# Side-chain changes in a minibinder against a DUF402 domain-containing protein

The binder covered a stretch of β-sheet, with adjoining loops and a helical segment, on a DUF402 domain-containing protein from the Bacteroidota/Chlorobiota group. This surface mixed aromatic, aliphatic, polar and charged side chains.

Target sequence: MNPEMKNEIELLTDKILEIRRLRDDDDYEIADTKKVVKFKEMITHRIIPMIKEASMIIGRSGCSLNYYSNELAVIRDPKKRIFIQILFYPYGHSKVTLGVNAPFLQFAYSPLKENIKVVEKLSIKSDEASIKIDEIEIDKFAPERIEKYFLEFLRDVVKYNEAPEIFRENRNIKN

The starting design was a 65-residue minibinder with two helices joined by a loop.

Starting sequence: MEDIIDEIEDVEIMMEIFNHMVAEALPNLSKKEKKEFLKNYRKATRKLQKEYRKLKRELRRELRQ

The two are predicted to dock like this:
């Protein structure tokens, strides 16, 4: 191995080691920054109660809502991320039939940008990708804005996935 | 580079969600339901892992420059 090749392999090795350290630091940062705590409080005190209330109302139609959240980030687990994912199951569907393919609205903390990503998937089709629809500073991640994203998601996912008969009206007045 | 790292974060979150869904669902499913759920989970996981590997290769190329 010539000296020039050896030097390049050593430089590459040093870069790999630095990336490993940065990933460990990222997981440490998730633990208890002021922004992280504020986001977790919003999930627990505003987002989850909103989902539960909406789920009771929507349940009358045979559709359902569920959620997954990593509300308690374990600082010893470097892969723990901070997020809430809200899942919509159209009539006749469940976590068994759709599993990971359910339509969703996601709020996720980005340690790199120190903001909240808003990600959405409206389709039940496995080949349709989610779309990042917004990035929000934590100071602007307020209950009114969260409610707006959630209501728009519900409106859009119902329109996209439910048959028109879900919107069917009683037409006796017309006649 | 930041775009690649951002995309890697997105994929890592989805992988964590998939694992959470499996852990919650499997104990409560019948044998037939488990088979259907795992079939869908494996298909989705392969696609996500393929994208993750692609992004990591792209990151490595950027680091060499």
């Amino acid at each position: 191995m010539n000296p020039e090749m050896k030097n390049e392999i050593e430089l590459l090795t040093d870069k790999i080691l630095e990336i490993r350290r940065l990933r460990d630091d990222d997981d440490y940062e998730i633990a208890d920054t002021k922004k992280v705590v504020k986001f977790k409080e919003m999930i627990t005190h505003r987002i989850i109660p909103m989902i539960k209330e909406a789920s009771m109302i929507i349940g009358r139609s045979g559709c359902s809502l569920n959620y997954y959240s990593n509300e308690l980030a374990v600082i010893r687990d470097p892969k723990k991320r901070i997020f809430i994912q809200i899942l919509f199951y159209p009539y006749g569907h469940s976590k068994v039939t759709l599993g990971v393919n359910a339509p969703f609205l996601q709020f996720a903390y980005s340690p790199l940008k120190e903001n909240i990503k808003v990600v959405e998937k409206l389709s039940i089709k496995s080949d349709e990708a989610s779309i990042k629809i917004d990035e929000i500073e934590i100071d602007k991640f307020a209950p009114e804005r969260i409610e707006k994203y959630f209501l728009e998601f519900l409106r859009d996912v119902v329109k996209y996935n439910e048959a028109p008969e879900i919107f069917r009206e009683n037409r006796n007045i017309k006649n | 580079m930041e775009d690649i790292i951002d995309e890697i974060e997105d994929v890592e979150i989805m992988m964590e969600i998939f694992n959470h869904m499996v852990a919650e669902a499997l104990p409560n499913l019948s044998k037939k339901e488990k088979k259907e759920f795992l079939k869908n989970y494996r298909k989705a996981t392969r696609k996500l892992q393929k994208e993750y590997r692609k992004l990591k290769r792209e990151l490595r190329r950027e680091l060499r420059q």

All structures and effects on binding were computed from a model's assessment of the interface, and none was measured. Each step was made on the best design so far, the current lead, and compared with it.

## Step 1: Glu9Asp

Binder Glu9, in helix 1, formed a salt bridge with target Lys117. When Glu9Asp was tried, predicted binding held steady, and the change was not kept. The pose shifted, and Asp9 paired with target Arg23 and Arg81, which may have made up for the lost lysine.

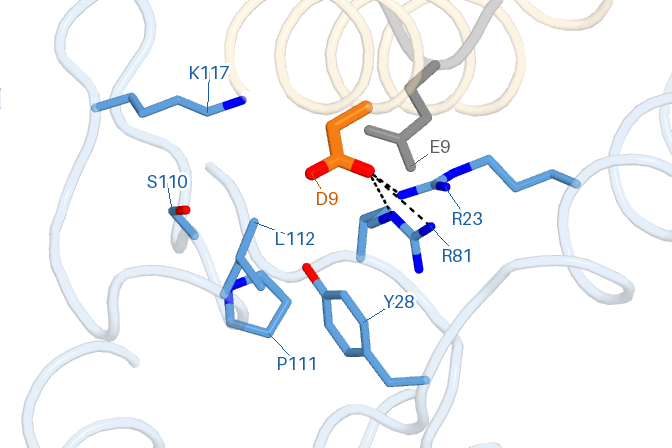
Glu9Asp, with the old side chain in gray, the new one in orange, and target residues including Arg23, Arg81 and Lys117 in blue. In every panel, a dashed line is a polar contact in that particular model; some don't hold up in repeat predictions, and the text doesn't count them.

## Step 2: Arg64Glu

Binder Arg64, at the end of helix 2, had no persistent target contact. According to the prediction, the Arg64Glu variant bound no differently from the current lead, and it was set aside. Glu64 also found no partner, probably explaining why the charge reversal mattered little.

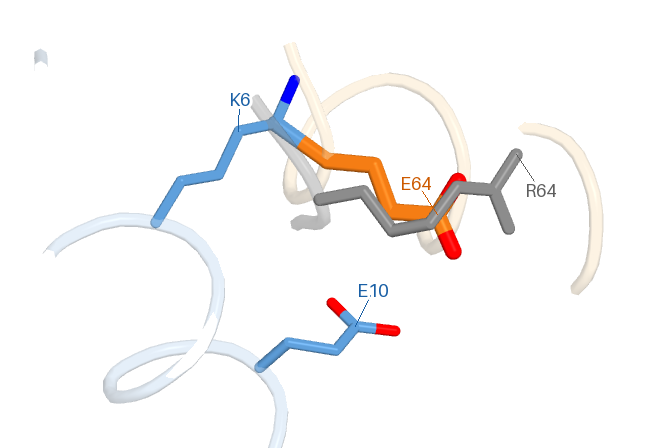
Arg64Glu near target Lys6 and Glu10, with the old binder laid onto the new pose.

## Step 3: Asp6Tyr, Glu16Leu, Lys47Leu and Arg64Leu

Tyrosine replaced binder Asp6, and leucines replaced Glu16, Lys47 and Arg64. Asp6 had paired with target Lys117 and Lys132, while Glu16 had hydrogen-bonded to target Asn70 and the Arg81 backbone. The other positions made little or no contact.

The combination likely disfavored complex formation and was rejected. The model could not place the variant reliably. Removing acids that faced basic residues was a plausible cause, although no change was isolated.

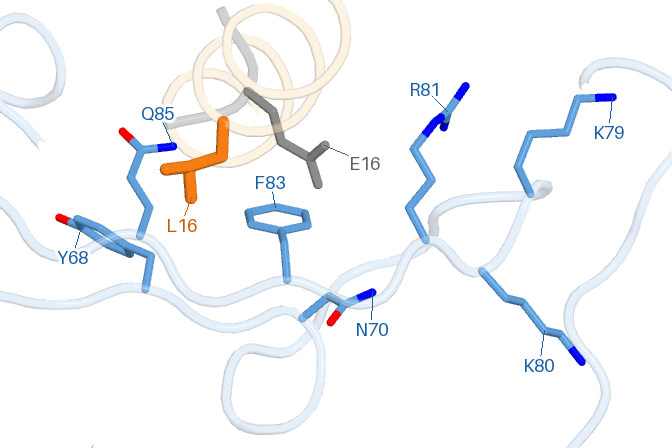
Glu16Leu with target Asn70, Lys80, Arg81 and Phe83.

## Step 4: Glu24Asp, Leu29Met and Glu33Asp

Binder Glu24 hydrogen-bonded to target Tyr68, while Leu29 in the binder's loop and Glu33 in helix 2 rested on target Val96. With Glu24Asp, Leu29Met and Glu33Asp in place, modelled binding stayed about level, so the current lead stood.

Those contacts survived, and Asp24 added a salt bridge to target Lys95. Binder Glu16 lost its hydrogen bonds, possibly offsetting the gain.

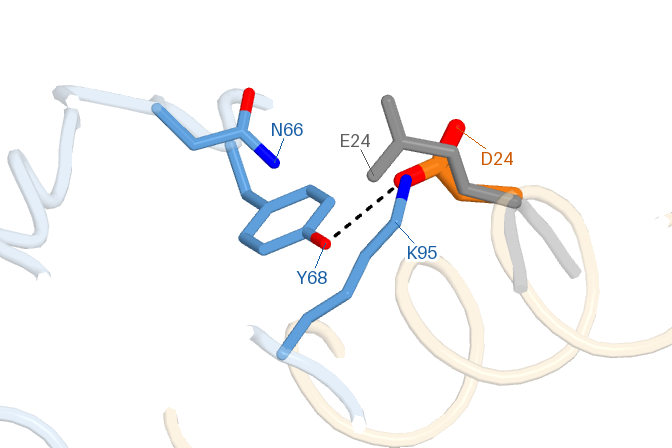
Glu24Asp with target Asn66, Tyr68 and Lys95, the old binder laid onto the new pose.

## Step 5: Asp6Asn, Leu29Phe, Glu33Arg and Glu36Asp

Asp6Asn neutralized the binder acid facing target Lys117 and Lys132, while Leu29Phe, Glu33Arg and Glu36Asp altered residues lying against target Val96. The variant was predicted to bind far worse than the current lead and was discarded.

No dependable pose emerged. Lost charge pairing, crowding around target Val96, or both could have been responsible.

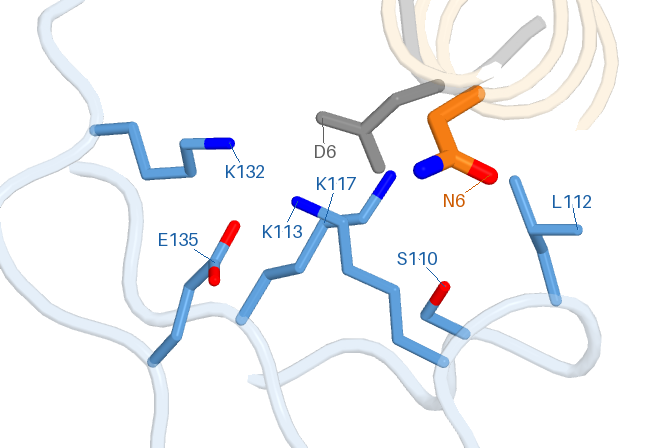
Asp6Asn with target Lys117, Lys132 and Glu135, the variant laid onto the earlier design's pose.

## Step 6: Glu12Asp, Met21Tyr and Glu24Phe

Glu12Asp shortened a binder acid paired with target Arg81. Met21Tyr and Glu24Phe replaced residues touching target Tyr68, the methionine also meeting target Gly99 and Val100.

Together the changes were predicted to strongly disfavor complex formation, and they were dropped. The binder's placement became uncertain. Aromatic rings a helical turn apart may have been too bulky beside target Tyr68.

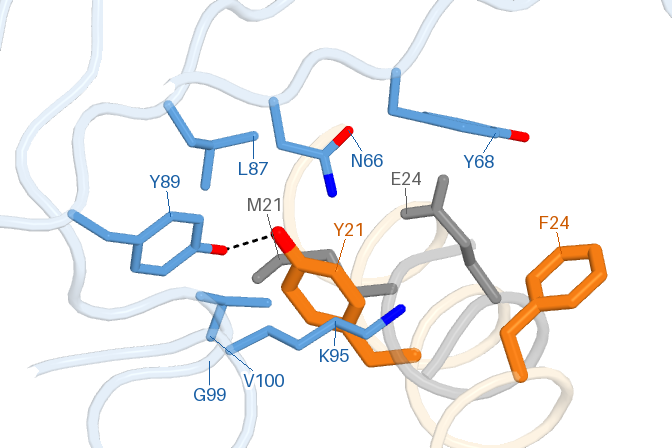
Met21Tyr and Glu24Phe with target Tyr68, Lys95, Gly99 and Val100.

## Step 7: Glu2Phe, Ile17Leu, Phe37Tyr and Leu63Val

Binder Ile17 lay on target Phe83 and Gln85, and binder Leu63 on target Ile19, whereas Glu2 and Phe37 only grazed the target. Trying Glu2Phe, Ile17Leu, Phe37Tyr and Leu63Val left computed binding about the same, and none was retained.

Phe2 settled on target Leu112 and Tyr37 on target Val96. Leu17 exchanged target Phe83 for Tyr68, and Val63 kept the old contact. The added peripheral packing apparently brought no net benefit.

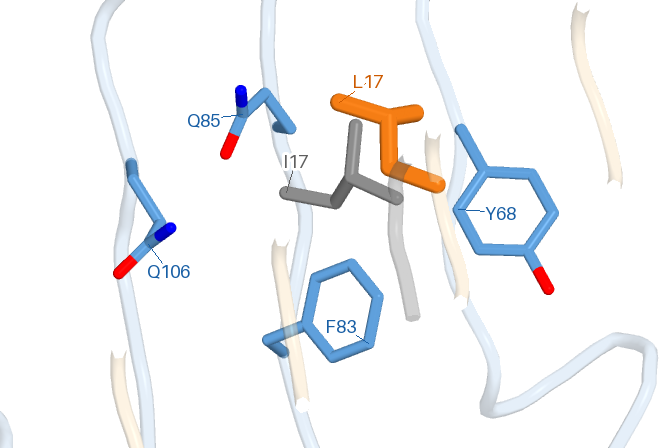
Ile17Leu with target Tyr68, Phe83, Gln85 and Gln106.

## Step 8: Leu63Gly

Leu63Gly removed the side chain near the binder's C-terminus that touched target Ile19. According to the prediction, this variant bound better, and it became the current lead.

Gly63 made no lasting contact, and binder Glu16 lost its contacts with target Asn70 and Lys80. The contacts did not explain the improvement.

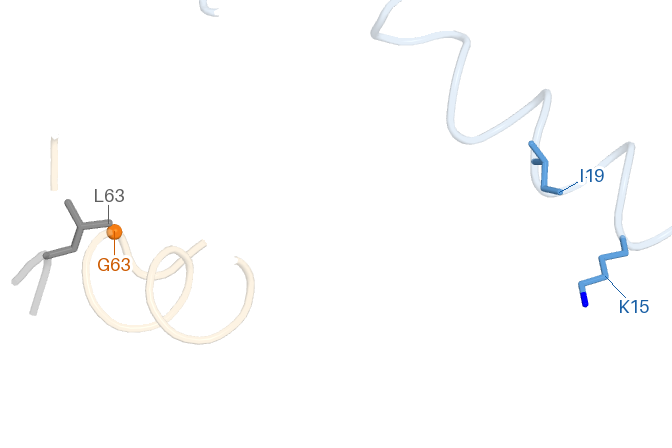
Leu63Gly with target Lys15 and Ile19.

## Step 9: Ile17Trp, Asn40Gln, Ala44Glu and Gly63Leu

Binder Ile17 now touched target Tyr68, Phe83 and Gln85. In helix 2, Asn40 hydrogen-bonded to the target Val96 backbone, and Ala44 brushed target Val100. Ile17Trp, Asn40Gln, Ala44Glu and the reversion Gly63Leu likely disfavored complex formation and were not adopted.

Trp17 reached target Leu87 and Val100 but left Phe83, the pose shifted, and Gln40 lacked the hydrogen bond. The large ring may have displaced helix 1, though undoing step 8 could also account for the decline.

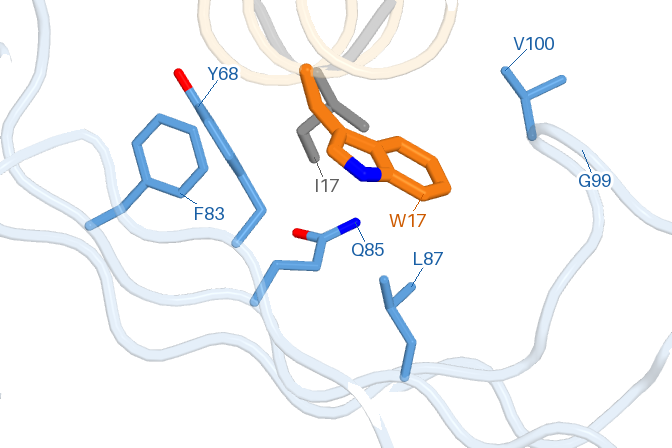
Ile17Trp with target Tyr68, Phe83, Leu87 and Val100, the old binder laid onto the new pose.

## Step 10: Asp6Leu

In the current lead, binder Asp6 formed salt bridges with target Arg81 and Lys117. When Asp6Leu was tried alone, binding dropped in the model, so aspartate stayed.

Leu6 had no stable partner. This basic patch appeared to favor an acid at position 6, consistent with steps 3 and 5, in which the same charge was removed.

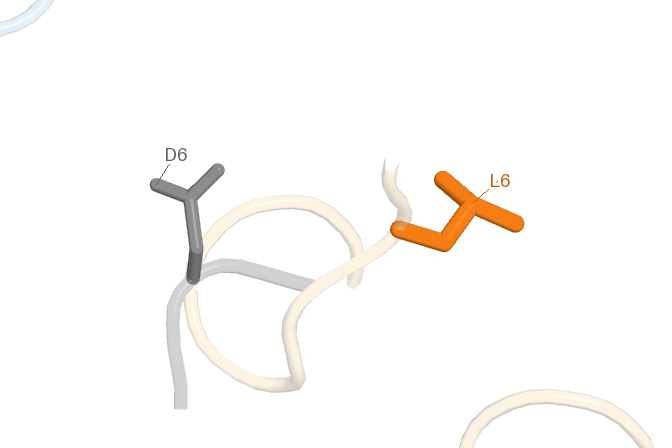
Asp6Leu, with the old binder laid onto the new pose and no target residue close enough to draw.

## Step 11: Met14Gln, Ile17Val and Glu24Asp

Binder Met14 skimmed target Gln85 and Val100, Ile17 sat on target Tyr68, Phe83 and Gln85, and Glu24 now scarcely reached target Tyr68. The variant carrying Met14Gln, Ile17Val and Glu24Asp was predicted to bind better than the current lead and replaced it.

Gln14 hydrogen-bonded to target Gln85, and Val17 still covered target Phe83 and Gln85. Asp24 hydrogen-bonded to target Tyr68 and paired with target Lys95. Turning marginal contacts into defined polar ones probably helped, but credit could not be assigned, and Asp24 had made the same contacts in step 4 without a net gain.

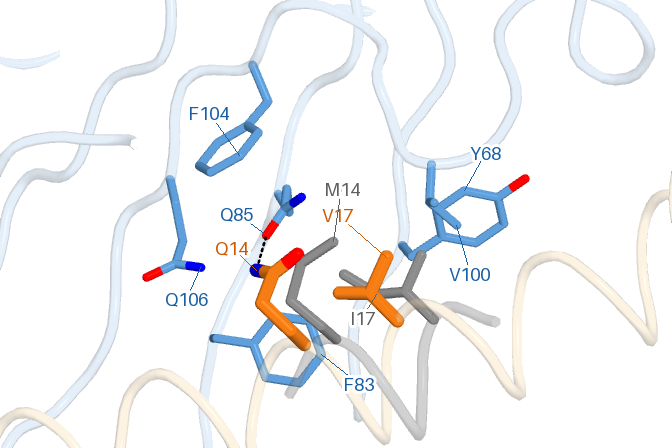
Ile17Val and Met14Gln with target Tyr68, Phe83, Gln85 and Phe104.

## Step 12: Glu9Ala

Binder Glu9 lay against target Arg81 and formed salt bridges with it and with target Lys117. Glu9Ala likely favored complex formation and was carried forward.

Ala9 still touched target Arg81, while binder Glu16 gained a salt bridge to target Lys80 and binder Met21 reached target Lys95. Since aspartate had merely matched glutamate, the position seemed not to need a charge, and a small side chain may have let the helix seat better.

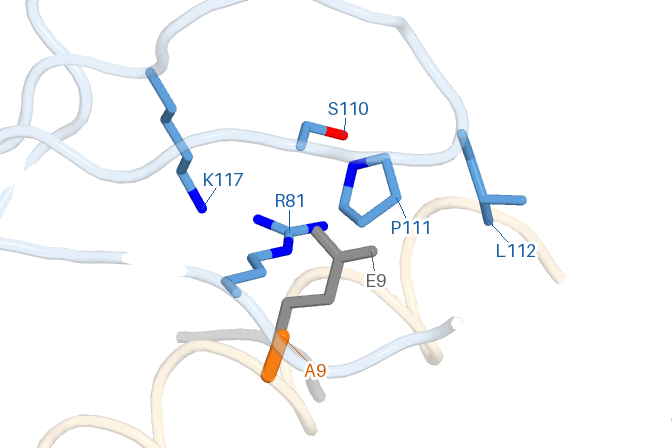
Glu9Ala with target Arg81, Leu112 and Lys117.

## Step 13: Glu36Ile

Binder Glu36, in helix 2, leaned on target Val96 and Thr97. Glu36Ile was tried, predicted binding held steady, and the current lead remained.

Ile36 touched only target Val96, and binder Asn40 lost its hydrogen bond to that residue's backbone. This loss may have cancelled any benefit from a better hydrophobic match.

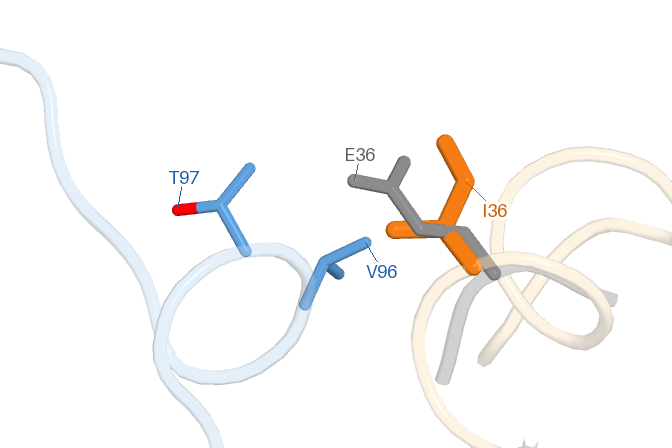
Glu36Ile with target Val96 and Thr97.

## Step 14: Ile4Thr, Ile13Val and Glu36Ile

Glu36Ile, facing target Val96 and Thr97, was combined with Ile4Thr and Ile13Val. Binder Ile4 had no regular contact, whereas Ile13 lay on target Arg81, Phe83 and Gln106. According to the prediction, the variant bound much like the current lead, and it was not kept.

Thr4 stayed free, Ile36 touched target Val96, and Val13 lost only target Gln106. A new salt bridge between binder Asp10 and target Arg81 perhaps compensated.

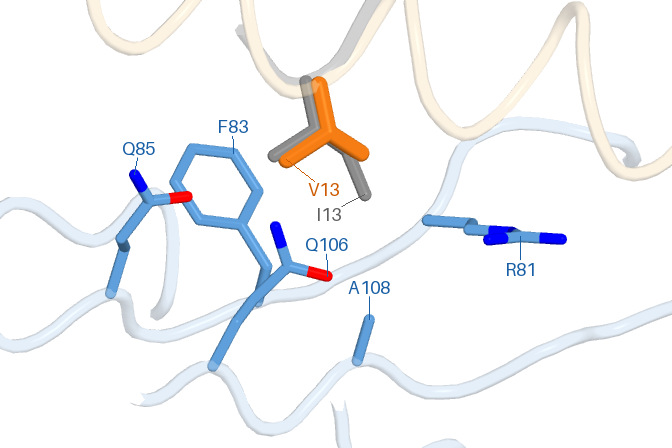
Ile13Val with target Arg81, Phe83 and Gln106.

## Step 15: Tyr41Phe

Binder Tyr41, in helix 2, did not consistently touch the target. Tyr41Phe likely left complex formation unaffected, and tyrosine was retained. Phe41 was equally unengaged, suggesting that the hydroxyl contributed little.

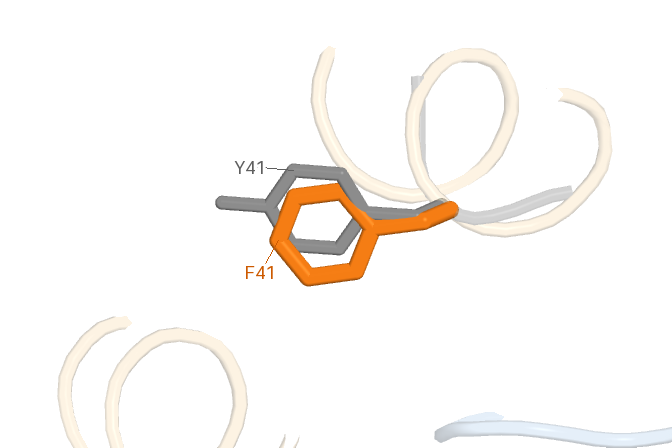
Tyr41Phe, with no target residue near enough to draw.

## Step 16: His20Met, Met21Val, Ala25Val and Glu36Ile

Binder His20 and Met21 both touched target Tyr68, with Met21 also reaching target Lys95, Gly99 and Val100. Binder Ala25 grazed target Lys95, and Glu36 rested on target Val96 and Thr97. When His20Met, Met21Val, Ala25Val and Glu36Ile were tried, modelled binding rose, and the variant became the current lead.

Met20 spread across target Tyr68, Asn70 and Phe83, Val21 fitted against target Tyr68 and Val100, and Val25 met target Lys95. Ile36 kept the glutamate's contacts. Binder Asp24 gained a hydrogen bond to target Asn66, and binder Phe37 and Tyr41 reached target Gly99 and Val100, respectively. Better nonpolar fit along helix 1 seemed the likeliest reason, because Glu36Ile alone had been neutral.

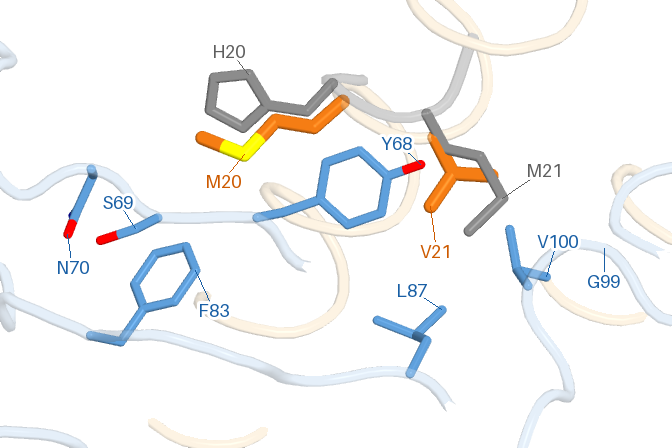
Met21Val and His20Met with target Tyr68, Asn70, Phe83 and Val100.

## Step 17: Asp10Leu, Glu16Lys, Asp24Ala and Lys47Met

Binder Asp10, Glu16 and Asp24 paired with target Lys117, Lys80 and Lys95, respectively, and binder Lys47 hydrogen-bonded to the target Ser126 backbone. The variant with Asp10Leu, Glu16Lys, Asp24Ala and Lys47Met was predicted to bind far worse than the current lead and was rejected.

Leu10 touched target Val119 and Met47 touched target Asp127, while Lys16 and Ala24 hardly reached the surface. Losing the salt bridges and hydrogen bonds, and placing a positive charge beside target Lys80, probably outweighed new pairings of binder Asp3 and Asp6 with target Lys113.

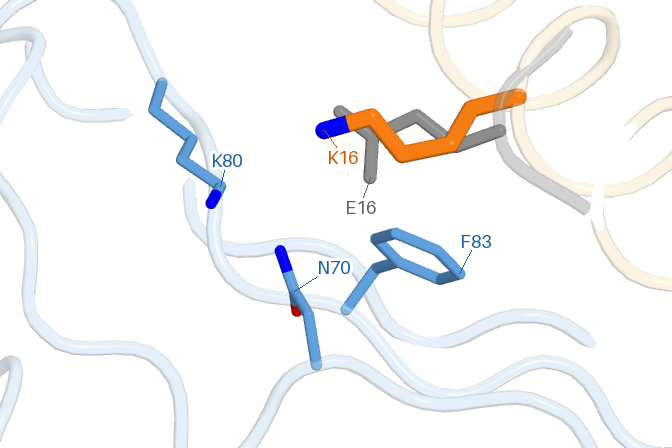
Glu16Lys with target Asn70, Lys80 and Phe83.

## The resulting design

The best design overall came from step 16 and was predicted to bind far better than the start. It carried Glu9Ala, Met14Gln, Ile17Val, His20Met, Met21Val, Glu24Asp, Ala25Val, Glu36Ile and Leu63Gly, and its interface was modelled with confidence.

Final sequence: MEDIIDEIADVEIQMEVFNMVVADVLPNLSKKEKKIFLKNYRKATRKLQKEYRKLKRELRREGRQ

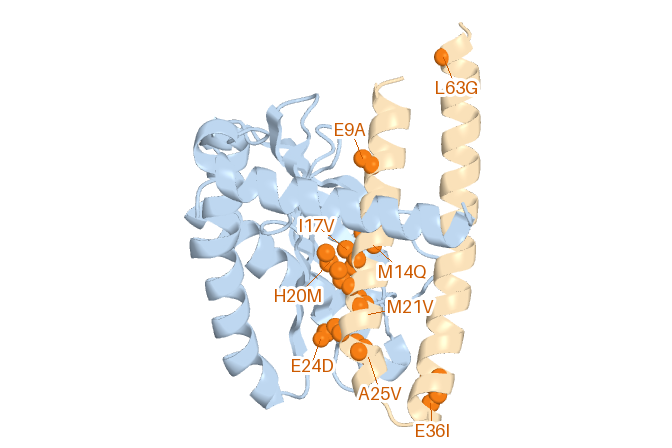
The whole final complex, with the target pale blue, the binder pale orange, and side chains that differ from the start as orange spheres.

## What the predictions favored

The predictions favored a helix 1 with a compact nonpolar face. Binder Ile13, Val17, Met20 and Val21 together covered target Phe83, Tyr68 and Val100, with binder Gln14 alongside as a hydrogen-bond partner for target Gln85. Helix 2 added packing near target Val96 and Val100 and tolerated alternatives at binder positions 36, 37 and 41.

Around this core, the favored design set acids opposite basic residues: Asp6 at target Arg81 and Lys117, Asp10 at target Lys117, Glu16 at target Lys80, and Asp24 at target Lys95. Of these, only Asp6 was tested alone. Not every contact was worth keeping, since alanine did better than a salt-bridging glutamate at binder position 9, and glycine did better than leucine at position 63.

The predictions argued against removing the acid at position 6. On the less direct evidence of combined changes, they also argued against stripping or reversing the charges at positions 10, 16 and 24, and against large aromatic side chains at positions 17, 21 and 24.